Client: How does an antibody grip a surface where positive charges sit beside greasy helical side chains and the edge of a strand? My target is a GGDEF domain-containing protein from Spiroplasma.

Target sequence: MMDNNTLLLIDKNYRGNLNVSLLVIRKIVSYALRDMTEQFFADQIKCRIYEDNFLHIFVSGKVLQAENLPVLAQELYDAIKKELDYTLKIKPKNININFHH

Starting Fv: VH: QVQLQESGPGLVKPSETLSLTCAVSGYSVSGGEYWGWIRQPPGKGLEWIGSIYNGEDTDYNPSLKSRVTISVDTSKNQFSLKLSSVTAADTAVYYCAGIGRYLFAFDNWGQGTLVTVSS VL: QSVLTQPPSVSAAPGQKVTISCSGSSSNVGLLAVSWYQQLPGTAPKLLIYDNSKRPSGIPDRFSGSKSGTSATLGITGLQTGDEADYYCGTDDNSGATVFGGGTKLEIK

Consultant: The starting design meets it with acidic, hydrophobic and backbone contacts. All structures and binding outcomes here are computed predictions, not laboratory measurements. Numbering runs sequentially along each chain. Antibody residues are labelled heavy or light, and the rest are the target's.

Client: Light S95, in CDR-L3, makes a backbone hydrogen bond to target S21. Which way does light S95K move binding?

Consultant: Upward: predicted binding improves, and this mutant becomes the current lead. The backbone bond stays, heavy Y34 gains a hydrogen bond to R26, and light L31 reaches L18. Lysine adds no contact itself, so the benefit may be indirect.

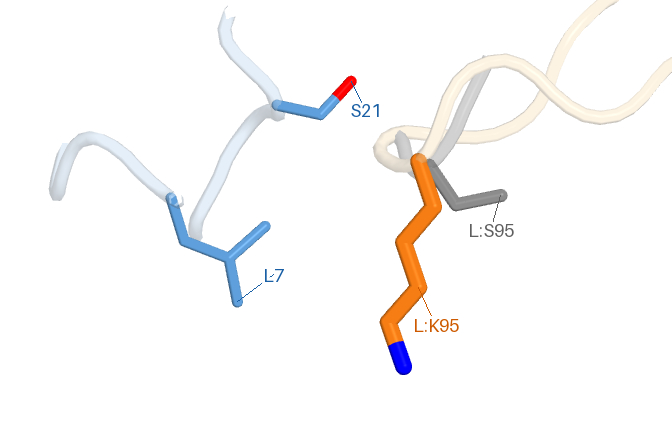
Light S95K near target L7 and S21, with the old side chain gray, the new one orange and target residues blue. Here and below, any dashes link polar atoms that lie close in one sampled model; the discussion ignores those that don't recur across predictions.

Client: Heavy L103 rests against I28 and Y31, while light N94 hydrogen-bonds to the backbone of N19 and S21. Does heavy L103E/light N94D leave binding intact or change it?

Consultant: It changes the prediction for the worse. Glutamate bonds to T87 but loses I28 and approaches E83, while aspartate loses N19. Charge repulsion and the loss of a side-chain hydrogen donor may both contribute.

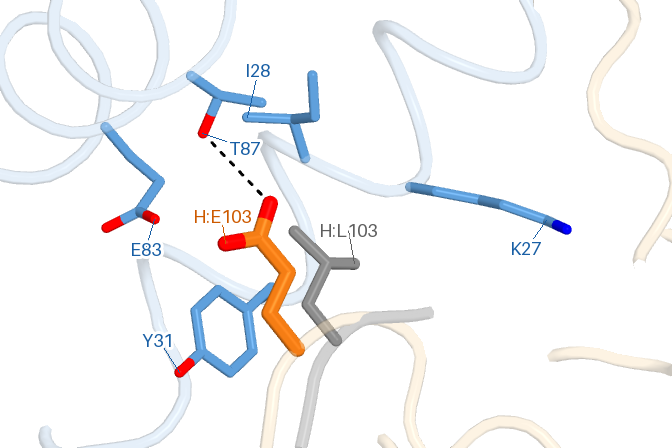
Heavy L103E among target I28, Y31, E83 and T87.

Client: Light K54 grazes Y86, and the light G96 backbone bonds to K27. Should I expect a boost from light K54M/G96L?

Consultant: No, expect a decline. Methionine makes no lasting contact. Leucine meets L23, V24 and K27, but K27 loses both that backbone bond and a salt bridge to heavy D59. The added packing seems a poor exchange for those polar partners.

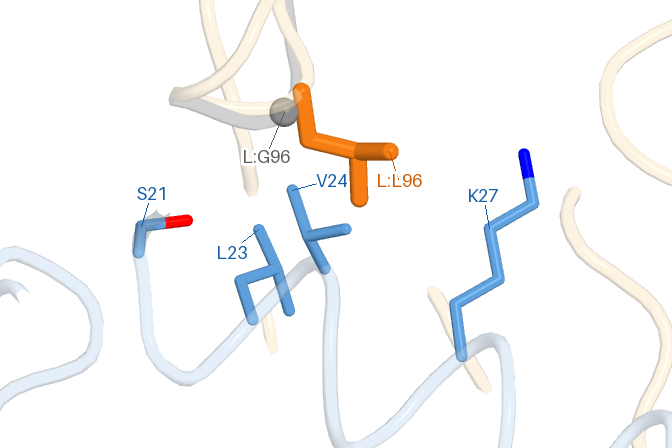
Light G96L beside target L23, V24 and K27.

Client: Light N94 holds N19 and S21. In which direction does light N94T take binding?

Consultant: Downward: modelled binding deteriorates. Threonine keeps the hydrogen bonds and shifts its packing from N19 to V20. Farther off, light D51 loses its bond to Y86 and heavy N54 gains one to D43. These contacts offer no clear explanation.

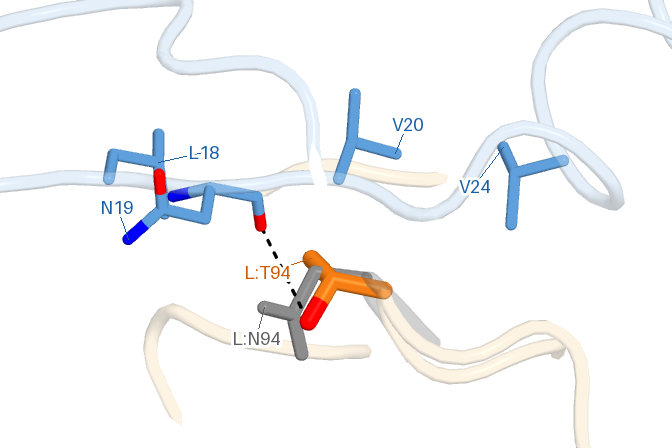
Light N94T near target L18, N19 and V20.

Client: Heavy D59 touches L23 and pairs with K27, and light N94 lies against N19. Does heavy D59W/light N94H alter binding?

Consultant: Predicted binding stays about the same, so the lead stands. Tryptophan gives up the salt bridge but covers N5 and L23, while histidine retains the backbone pairing with S21. Gains and losses may cancel.

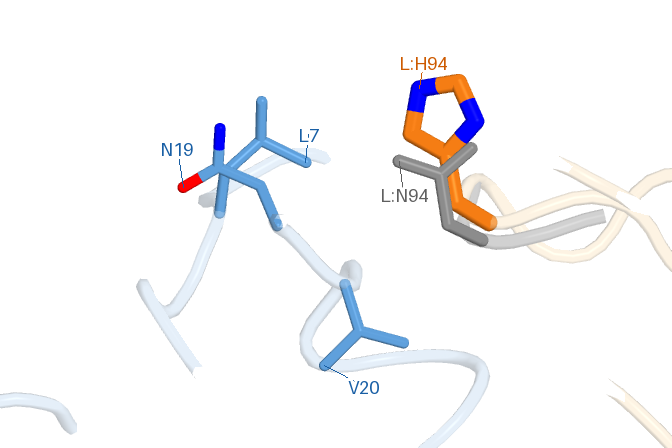
Light N94H with target L7, N19 and V20.

Client: Light S27 brushes L18, and light T98 has no stable contact. Should light S27R/T98A boost binding?

Consultant: Yes, a boost is predicted, and both substitutions carry forward. Arginine hydrogen-bonds to the N17 backbone, while alanine stays out of contact. Longer reach along the strand is a plausible cause, though neither substitution is seen alone.

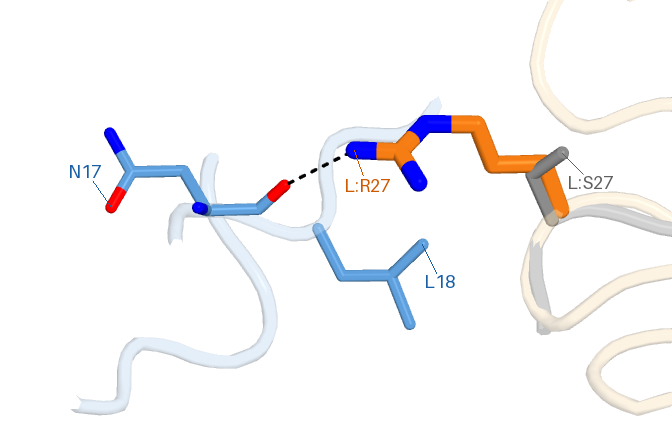
Light S27R beside target N17 and L18.

Client: In the current lead, neither heavy Y34 nor heavy I99 touches the target consistently. Which way does heavy Y34D/I99T go?

Consultant: Upward: computed binding improves, and both join the lead. Aspartate forms a salt bridge with R26, and the bridge from heavy D59 to K27, absent in the previous lead, returns. Acid probably suits this basic patch, although threonine could help indirectly without touching the target.

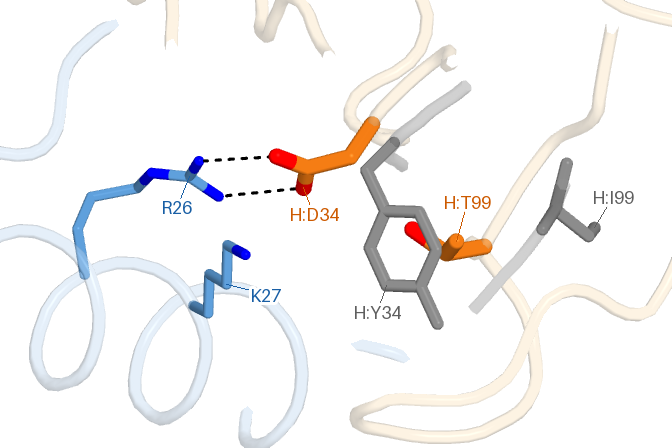
Heavy Y34D/I99T with target R26 and K27.

Client: Light L32 sits against V24. Does light L32I leave binding intact?

Consultant: Essentially intact, by prediction, and the lead keeps leucine. Isoleucine only skims V24 and L88, suggesting some tolerance for a different hydrophobic shape.

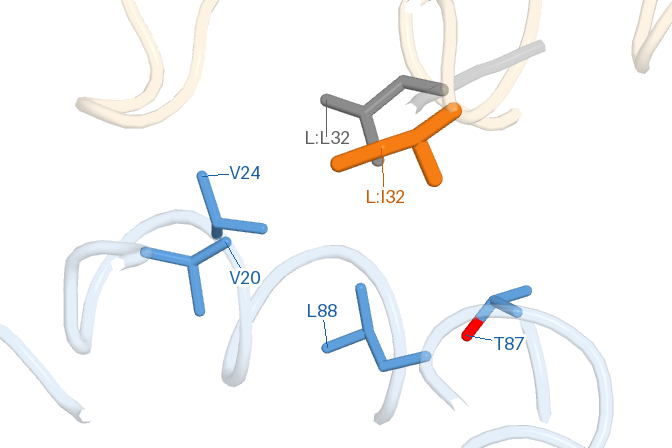
Light L32I near target V20, V24 and L88.

Client: Heavy G55 has no persistent contact, while light D92 forms a salt bridge with K27. Would heavy G55A/light D92L strengthen binding?

Consultant: No, expect it to weaken. Alanine adds no contact, and leucine touches K27 without balancing its charge. Heavy D34 picks up K27, but heavy L103 loses K27 and I28. Removing the acid is the likelier cause, though the pair leaves that unproven.

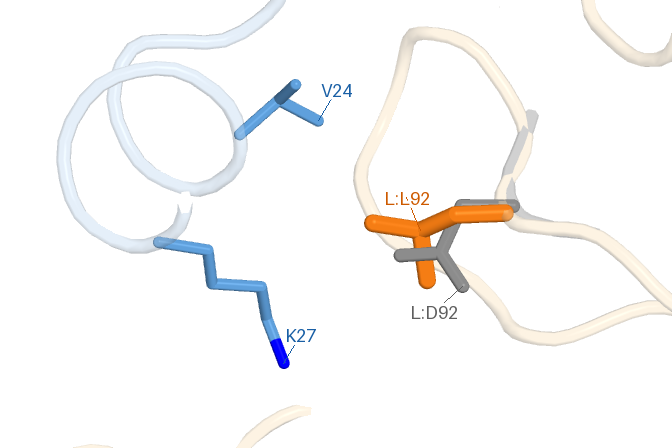
Light D92L beside target V24 and K27.

Client: Heavy Y53 lies against R26 and S30, and light D93 just reaches V24. Where does heavy Y53V/light D93W take binding?

Consultant: Sharply downward in the prediction. No reliable bound arrangement emerges, so there are no new contacts to interpret. Lost packing from tyrosine, added bulk from tryptophan, or both could be responsible.

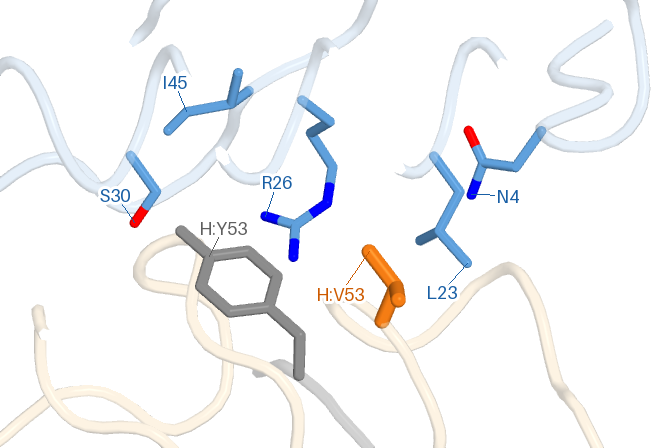
Heavy Y53V with target L23, R26 and S30.

Client: Heavy D57 skims M2, N4 and R26, while heavy F104 presses against V24 and K27. Does heavy D57E/F104N change binding?

Consultant: Expect little change, and the lead stays. The longer glutamate forms a salt bridge with R26, bonds to N4 and touches L23, while asparagine loses the ring's contacts. A gain at one position may offset a loss at the other.

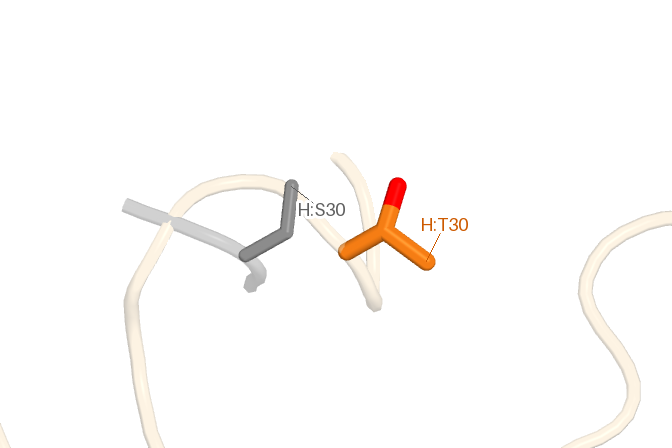
Heavy S30T, the substitution discussed next, with no target residue near enough to draw.

Client: Heavy S30 grazes target F41, and heavy G100 has no regular contact. Does heavy S30T/G100D preserve binding?

Consultant: No, predicted binding worsens. Neither new residue holds the target, yet the salt bridges from heavy D34 to R26 and heavy D59 to K27 disappear. Heavy Y53 moves toward L23 and K27, suggesting rearranged loops. Heavy D57E/F104N, by comparison, keeps both bridges.

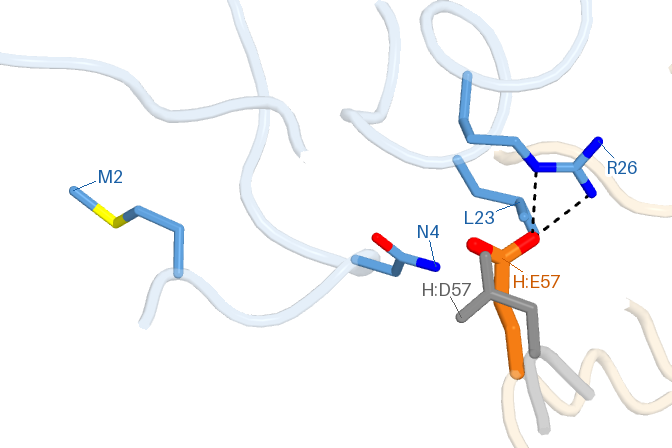
Heavy D57E near target M2, N4, L23 and R26.

Client: Heavy Y53 covers R26 and target S30, with heavy D57 lightly touching M2, N4 and R26. Which way does heavy Y53S/D57S move binding?

Consultant: Downward: modelled binding deteriorates. The serines hydrogen-bond to R26 and N4 respectively, but the tyrosine's packing goes, as does the bond from heavy N54 to the D43 backbone. Small neutral groups apparently fail to compensate.

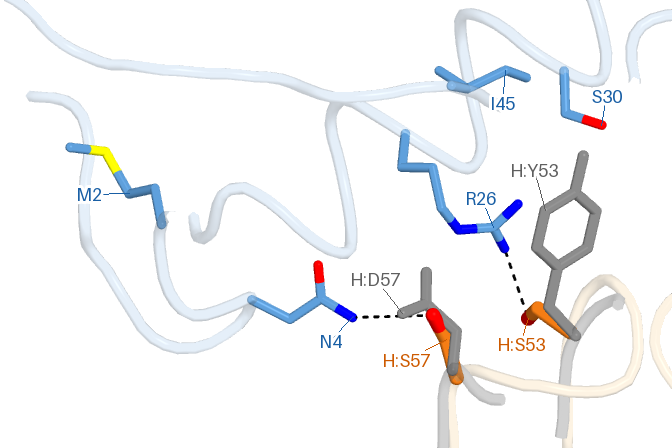
Heavy Y53S/D57S with target N4, R26 and S30.

Client: Given the faint contact of heavy S30 with F41, does heavy S30T alone leave binding intact?

Consultant: Yes, the prediction is about level, and the lead is unchanged. Threonine grazes F41 too. This points to heavy G100D, alone or in combination, as the trouble in the earlier pair, perhaps because CDR-H3 needs glycine's small size or flexibility.

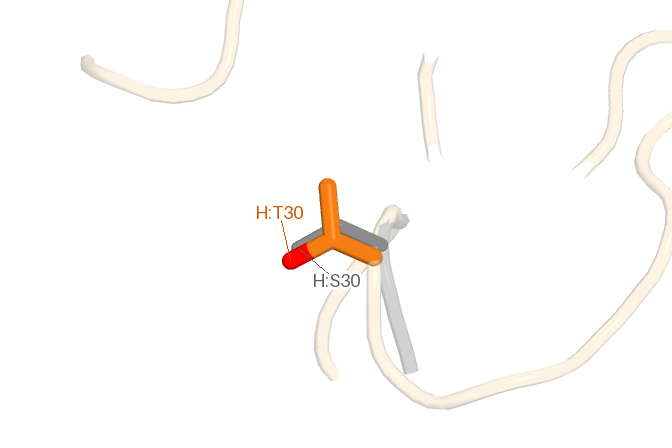
Heavy S30T, with no target residue within drawing range.

Client: Heavy L103 contacts K27, I28 and Y31, and light N94 bonds to N19 and S21. Should heavy L103H/light N94R boost binding?

Consultant: No, expect a decline. Arginine preserves the strand bonds, but histidine keeps only Y31, and heavy D59 loses its bridge to K27. As with glutamate, a polar replacement may fit the leucine's hydrophobic patch poorly, though both mutants also alter light N94.

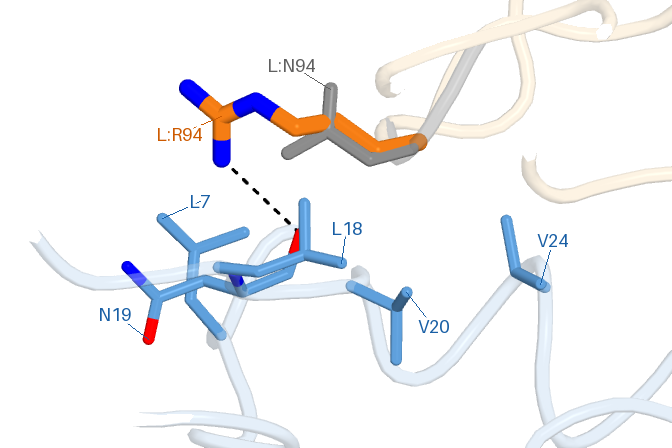
Light N94R near target L18, N19 and V20.

Client: Heavy Y53 leans on target R26 and S30, and heavy N54 bonds to the D43 backbone. What direction does heavy Y53D/N54Q take?

Consultant: Neither: computed binding is about the same, and the lead stands. Aspartate keeps contact with R26 and adds a salt bridge, while glutamine bonds to the A42 backbone. Charge pairing may make up for the missing ring.

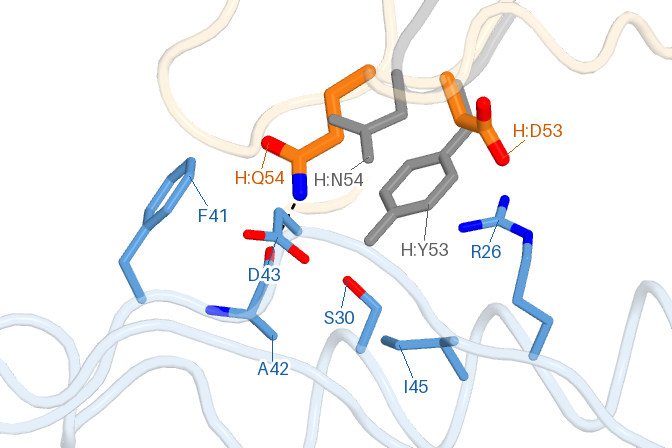
Heavy Y53D/N54Q with target R26, S30, A42 and D43.

Client: Which design comes out best overall?

Consultant: The one carrying heavy Y34D/I99T and light S27R/S95K/T98A. It is predicted to bind far better than the start, with a confidently modelled interface.

Final Fv: VH: QVQLQESGPGLVKPSETLSLTCAVSGYSVSGGEDWGWIRQPPGKGLEWIGSIYNGEDTDYNPSLKSRVTISVDTSKNQFSLKLSSVTAADTAVYYCAGTGRYLFAFDNWGQGTLVTVSS VL: QSVLTQPPSVSAAPGQKVTISCSGSSRNVGLLAVSWYQQLPGTAPKLLIYDNSKRPSGIPDRFSGSKSGTSATLGITGLQTGDEADYYCGTDDNKGAAVFGGGTKLEIK

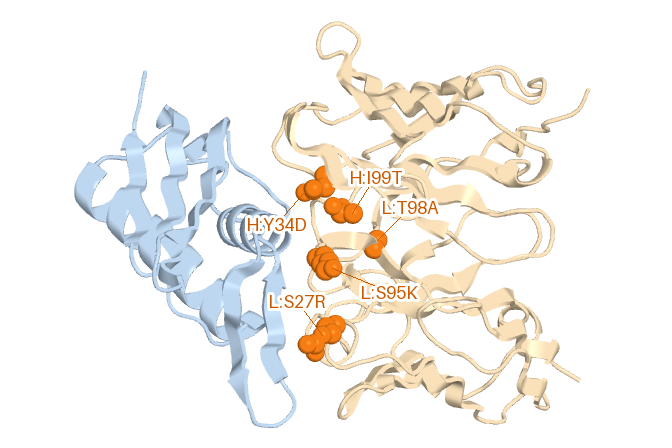
The whole final complex, target pale blue and binder pale orange, with side chains that differ from the start as orange spheres.

Client: What does this target want from a binder?

Consultant: The predictions favor acids around its basic pair, with heavy D34 facing R26, and heavy D59 and light D92 facing K27. Beside them, they favor hydrophobic cover: heavy L103 over I28 and Y31, light L32 on V24, and light L31 on L18 and L88. Heavy Y53 and heavy F104 add packing, though each can be replaced in a pair that adds an acid contact to R26.

Along the strand, they favor hydrogen bonds to the backbone, from light R27 to N17 and from light N94 to N19 and S21. Lysine is preferred to serine at light 95, although its contact is through the backbone.

They argue against threonine at light 94 and, less directly because the substitutions come in pairs, against polar residues at heavy 103, small neutral ones at heavy 53, removing the acid at light 92, or replacing the glycines at light 96 and heavy 100.